# Changes to an antibody Fv against a pentatricopeptide repeat protein

The binder covered a mostly helical surface, where a patch of leucine, phenylalanine and methionine side chains lay among acidic residues and lysines. This surface belonged to the mitochondrial pentatricopeptide repeat-containing protein At1g62670 of Phtheirospermum japonicum. All structures were models, and all binding effects were predicted from them rather than measured.

Target sequence: MFKEGLCELDVVTYGIVIDGLCKAGNVAVAIELLRVMEKRRSCKPDTHIYSMVIDGLCKDRMIDSALKLFDEMSEKDIVPNVVTYSALICGLCNLSRWGEVKMLLEKMIDYKS

Starting Fv: VH: EVHLQQSGPELVKPGASVKMSCKTSGYTSTKYSIHWMKQSHGKSLEWIGGIDVGKGETTYNQKFKVRATLTVGRSSSTAYMDLRSLTSEDSAVYYCVRVHLGITPSLTVWGAGTTVTVSS VL: DIVLTQSPGSLTVSLGQRATISCRASESLTEDDLNNLHWYQQKPGQSPKLLIYRERLLNFGIPARFNGSGSGTDFALTINPVEADDVATYFCQQDLNNIWTFGGGTKLEIK

Here is the predicted structure of the unmutated complex.
């Protein structure tokens, strides 16, 4: 059921599970599920799913992993939104990584244009 | 997975020009730049220039600006470098590097290199 | 252009020991608290491999025995402990203002 059912699940169902995993502090399993979605092709992760995992990573203080995932979004033409940027900016501010905050703000301006 | 395929080796005479290619596969976004490096045998890397694929903007090392031209064919996902007025000092391996225009350089990809030999 | 001066030009160490490579820039590489200095490893016949970016951040898959430090004009790469797989040439690179320059390289050998 689980393995075969993953091919039949929609993006909303994956989102509910990933959100629950991130809120429970199990971001590692949420990332694994994200990778399963990417491999299936029929159920591609969207901006919402990436943003939830990024936010979970930021809250776990795994900022470098969150930034790498953010760059993966862009590479796959998945457009970040204000929730995505806010999570990263908040995490970077908490670590006083101001140069990277500036880089994100500049990308946010390019996103709007 | 992203791959760069560089054009094959070139054997040319002094004074000639060479046009090298660098094709990106496994990736459809235009949010990257292609940078070109020269490495003579046993020596360090020397940056020639870079081109933003999406915007078409170029930046050159002043040493090469007169002789090098960087272009892109966006529909073919191929970057080109035209190097003119070659001398024996231009014999080297030339690398292209795809740099994702993002926050981290962890998505940077290097080509295998194009060997150019300028025979006297 | 910003000149990067690496020292030493070559370095021979025993397995399990510490290797330190320095890179000095002709101008500060620090901008908005970012240290725009990167370290590459190149083995014979291969393309360069990014080890460390922005002075101290490990690239994906790079072991923690590689460590970067420094700021402003003075930077160092430390390998501790040195393993046999580390025989290579190491380059520092800067990209301030989207103009790239490389250090002259440091060849690491094992006794």

Binder residues are marked HC (heavy chain) or LC (light chain), and unmarked residues are the target's. Numbering is sequential along each chain.

At the start, CDR-H3 set HC Ile103 against the hydrophobic patch, hydrogen-bonded to Asp71 and formed a salt bridge from HC Arg98 to Glu75. The light chain met the target around Gly99 and Met103. Each variant was built on the incumbent, the best design so far, and compared with it.

## Variant 1: HC leucine 101 to histidine

This CDR-H3 change was predicted to be helpful, and the variant became the incumbent. Both residues hydrogen-bonded to Lys107 through their backbone, so the contacts did not explain the gain. With no packing partner on the target, a polar side chain may have suited the position better.

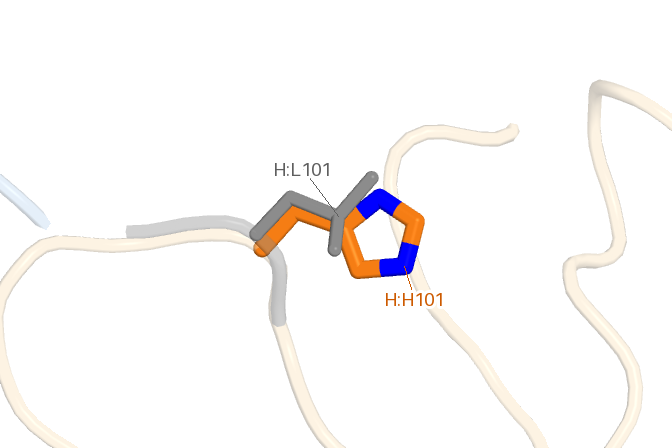
HC leucine 101 to histidine, with the old side chain gray and the new one orange; target residues, blue elsewhere, are too distant to be drawn. In every panel, a dashed line is a polar contact in that particular model; the description keeps to bonds found in a majority of the models.

## Variant 2: LC aspartate 32 to glutamate

Lengthening this CDR-L1 acid was predicted to be harmless but no real help, and the incumbent stayed. Either side chain rested against Lys102 and formed a salt bridge with it, as their shared charge would suggest. Neighboring LC Asp33 gained contact with Trp98, without evident benefit.

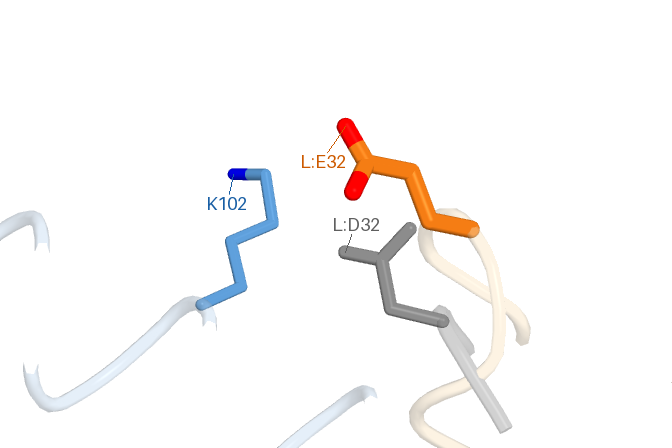
LC aspartate 32 to glutamate, beside target Lys102.

## Variant 3: HC isoleucine 103 to tyrosine

The predicted effect of this CDR-H3 change was strongly negative, and it was dropped. Isoleucine had nestled among Leu67, Phe70, Met103, Leu104 and Lys107 while its backbone hydrogen-bonded to Asp71. The tyrosine variant could not be placed reliably on the target. Its larger, hydroxyl-tipped ring probably fitted this mostly nonpolar site poorly.

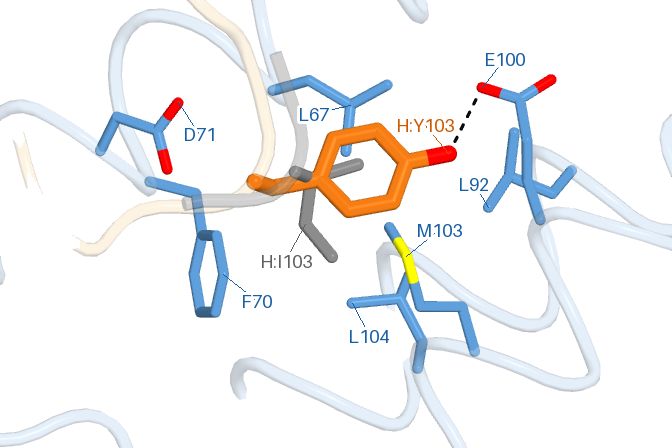
HC isoleucine 103 to tyrosine, with target residues including Leu67, Phe70, Met103 and Leu104.

## Variant 4: HC serine 106 to threonine

Threonine at this CDR-H3 position was expected to enhance affinity and was carried forward. Serine had lain against Lys68, whereas threonine only grazed it, but HC His100 gained a hydrogen bond to Ser74. The branched side chain may have helped indirectly by adjusting the loop's shape.

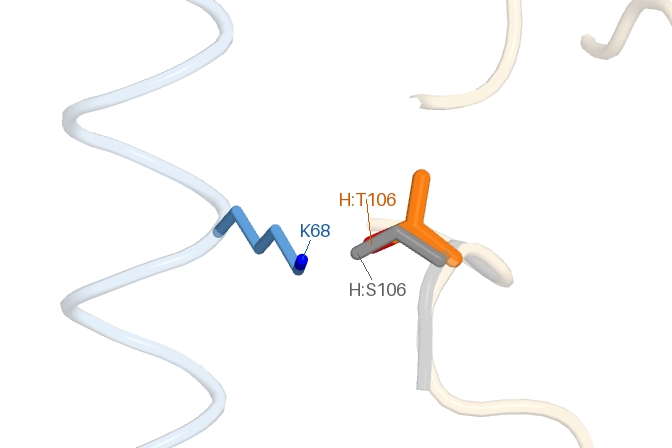
HC serine 106 to threonine, next to target Lys68.

## Variant 5: HC serine 29 to aspartate

This CDR-H1 change was predicted to be harmful and was not kept. Serine had made only faint contact with Ser74, Glu75 and Asp77. Aspartate pressed against Glu75, while HC His100 lost its packing with Asp71 and its hydrogen bonds to Ser74 and the Asp71 backbone. Adding negative charge beside an acidic stretch plausibly disturbed the fit.

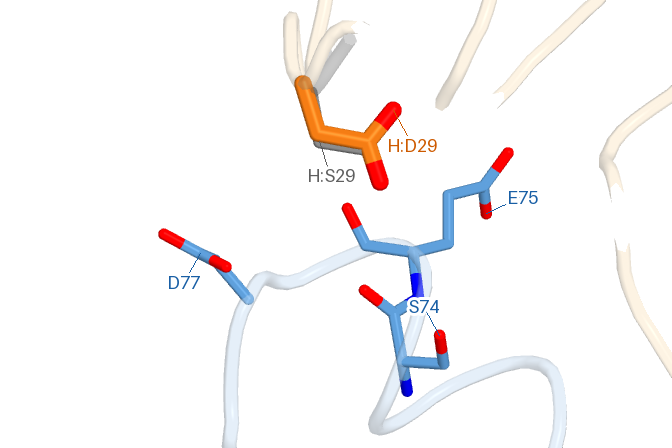
HC serine 29 to aspartate, with target Ser74, Glu75 and Asp77.

## Variant 6: LC leucine 34 to phenylalanine

An aromatic ring at this CDR-L1 position was expected to reduce affinity, so leucine remained. Both residues lay against Gly99 and Met103, but in the variant LC Arg54 lost its contact with Met103. The bulkier ring may have displaced that interaction without finding a new partner.

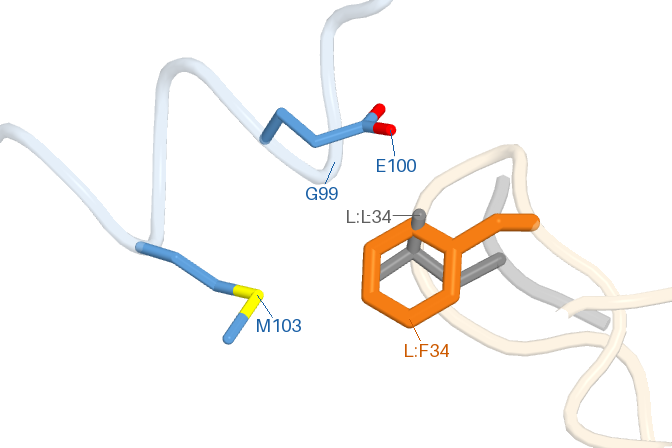
LC leucine 34 to phenylalanine, with target Gly99, Glu100 and Met103.

## Variant 7: HC isoleucine 103 to tyrosine

Repeated on the incumbent that now carried HC Thr106, this change was predicted to be very harmful and was discarded. Isoleucine had still held the hydrophobic patch and its backbone bond to Asp71, while tyrosine again yielded no trustworthy bound arrangement. The altered loop apparently tolerated the ring no better.

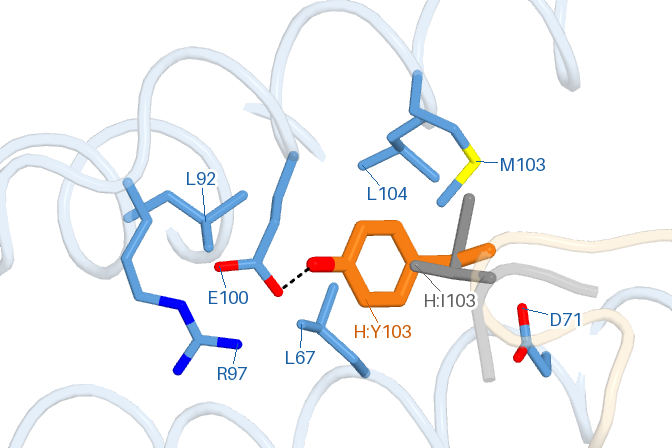
HC isoleucine 103 to tyrosine, with target residues including Leu67, Asp71, Met103 and Leu104.

## Variant 8: HC lysine 31 to histidine

The predicted effect of this CDR-H1 change was neutral, leaving the incumbent in place. Lysine had formed a salt bridge with Asp77. Histidine, shorter and mostly uncharged, merely brushed Ser74 and Asp77. The bridge seemingly contributed little, as is common when water competes for charged groups.

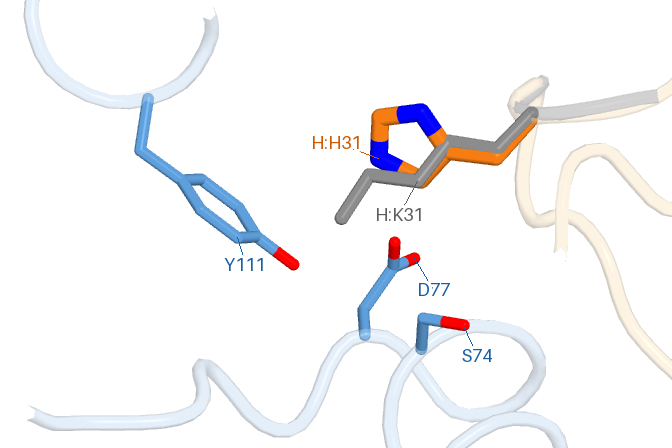
HC lysine 31 to histidine, with target Ser74, Asp77 and Tyr111.

## Variant 9: HC glycine 102 to glutamine

This CDR-H3 change was expected to reduce affinity sharply, and glycine stayed. Glycine had only skimmed Asp71, Met103 and Lys107, yet with glutamine the complex could not be modelled with confidence. The position may have lacked room for a large side chain, or needed a backbone conformation that favors glycine.

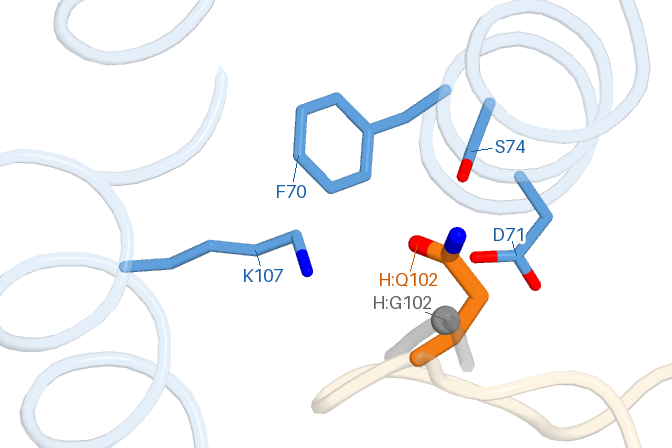
HC glycine 102 to glutamine, with target Phe70, Asp71, Ser74 and Lys107.

## Variant 10: LC aspartate 32 to glycine

Removing this side chain was predicted to be harmless, though with no gain to carry forward. The salt bridge and packing with Lys102 disappeared, and LC Leu34 lost contact with Met103. Meanwhile LC Asp33 settled against Trp98 and hydrogen-bonded to the backbones of Trp98 and Gly99, which may have offset the losses.

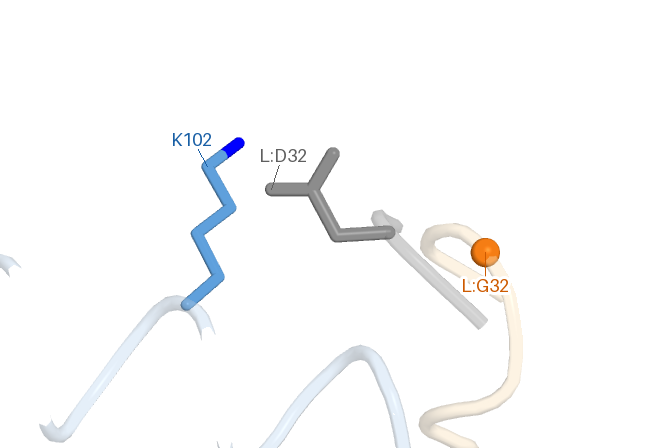
LC aspartate 32 to glycine, shown with target Lys102.

## Variant 11: LC leucine 57 to phenylalanine

Affinity was expected to stay about level after this CDR-L2 change, and the incumbent stood. Leucine had been in marginal contact with Asp64, Arg97 and Glu100, whereas phenylalanine leaned on Arg97. Aromatic rings can pair well with arginine, but this pairing brought no apparent net advantage.

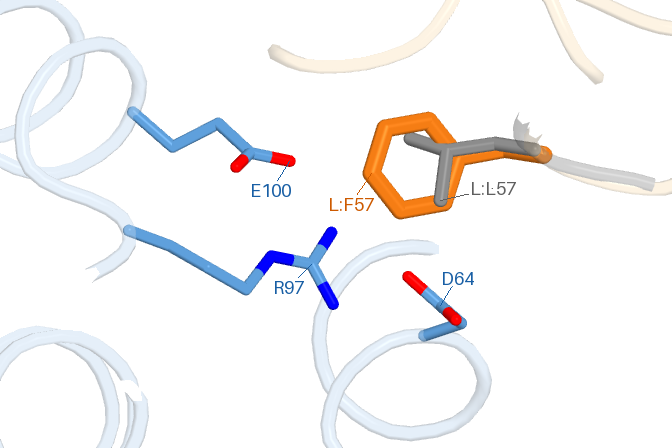
LC leucine 57 to phenylalanine, with target Asp64, Arg97 and Glu100.

## Variant 12: HC leucine 107 to isoleucine

This CDR-H3 change had a large negative predicted effect and was set aside. Leucine had rested along Asp71, Glu72 and Glu75, while the isoleucine variant had no dependable binding geometry. Since the two residues are isomers, shape was the likely cause: branching nearer the backbone may have upset the packing or the loop.

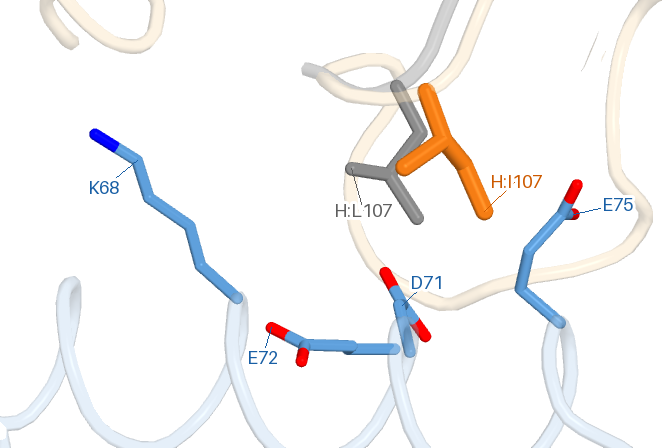
HC leucine 107 to isoleucine, with target Lys68, Asp71, Glu72 and Glu75.

## Variant 13: LC leucine 57 to isoleucine

The predicted effect of this CDR-L2 change was positive, making the variant the new incumbent. Where leucine had made only glancing contacts, isoleucine sat against Asp64, and HC Thr106 now packed against Lys68. As phenylalanine had brought no gain here, the benefit probably came from isoleucine's particular shape rather than hydrophobicity alone.

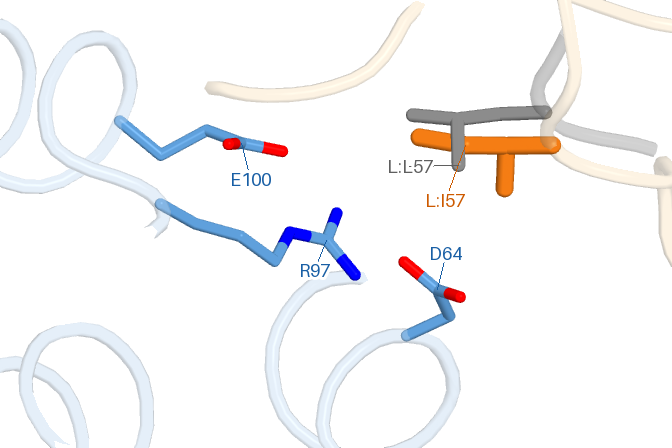
LC leucine 57 to isoleucine, with target Asp64, Arg97 and Glu100.

## Variant 14: HC tyrosine 27 to glutamate

This CDR-H1 change was predicted to be neither helpful nor harmful, so tyrosine was retained. Tyrosine had lain across Glu75 and Lys76 and hydrogen-bonded to the Lys76 backbone, whereas glutamate scarcely reached Glu75. The contacts did not explain why that loss cost so little.

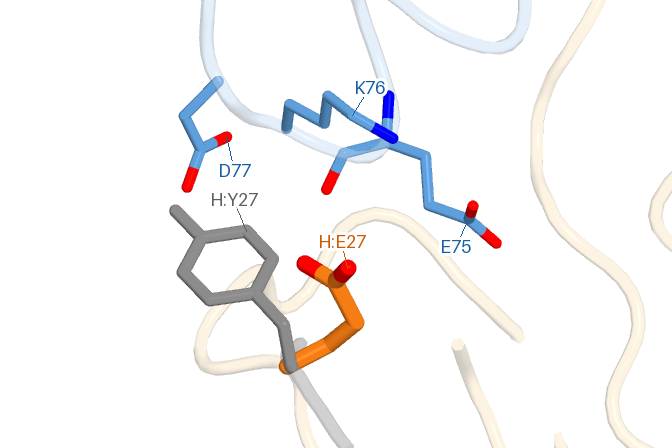
HC tyrosine 27 to glutamate, with target Glu75, Lys76 and Asp77.

## Final design

The best design combined HC leucine 101 to histidine, HC serine 106 to threonine and LC leucine 57 to isoleucine. Their joint predicted effect was strongly positive relative to the start, and the interface was modelled with confidence.

Final Fv: VH: EVHLQQSGPELVKPGASVKMSCKTSGYTSTKYSIHWMKQSHGKSLEWIGGIDVGKGETTYNQKFKVRATLTVGRSSSTAYMDLRSLTSEDSAVYYCVRVHHGITPTLTVWGAGTTVTVSS VL: DIVLTQSPGSLTVSLGQRATISCRASESLTEDDLNNLHWYQQKPGQSPKLLIYRERILNFGIPARFNGSGSGTDFALTINPVEADDVATYFCQQDLNNIWTFGGGTKLEIK

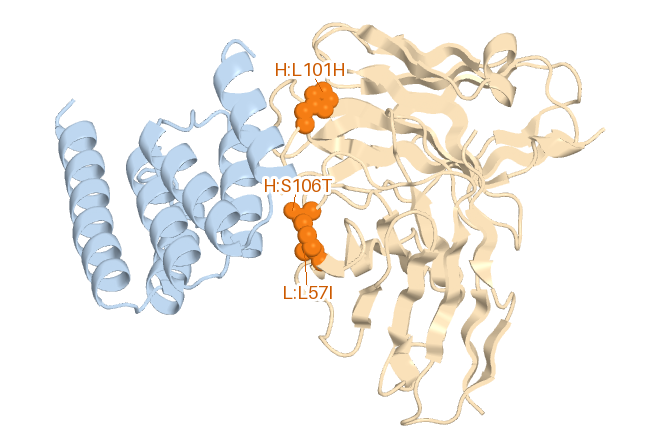
The final complex, with the target pale blue, the binder pale orange and the changed side chains as orange spheres.

## What this target wants from a binder

The predictions favored an interface carried by CDR-H3: aliphatic HC Ile103 on the hydrophobic patch, tiny HC Gly102 beside it, and HC Leu107 along the acidic helix face. HC His100 and HC Thr104 supplied hydrogen bonds to Asp71, and HC Arg98 a positive charge for Glu75, although none of these three was varied.

Around that core, the models preferred histidine at HC 101, the beta-branched HC Thr106 and LC Ile57, and leucine over phenylalanine at LC 34. HC 27, HC 31 and LC 32 tolerated the replacements tried, even when a salt bridge or hydrogen bond was lost.

The predictions argued most strongly against bulkier residues at HC 102 and HC 103 and against beta-branching at HC 107. They also disfavored negative charge at HC 29, beside the target's Glu75 and Asp77.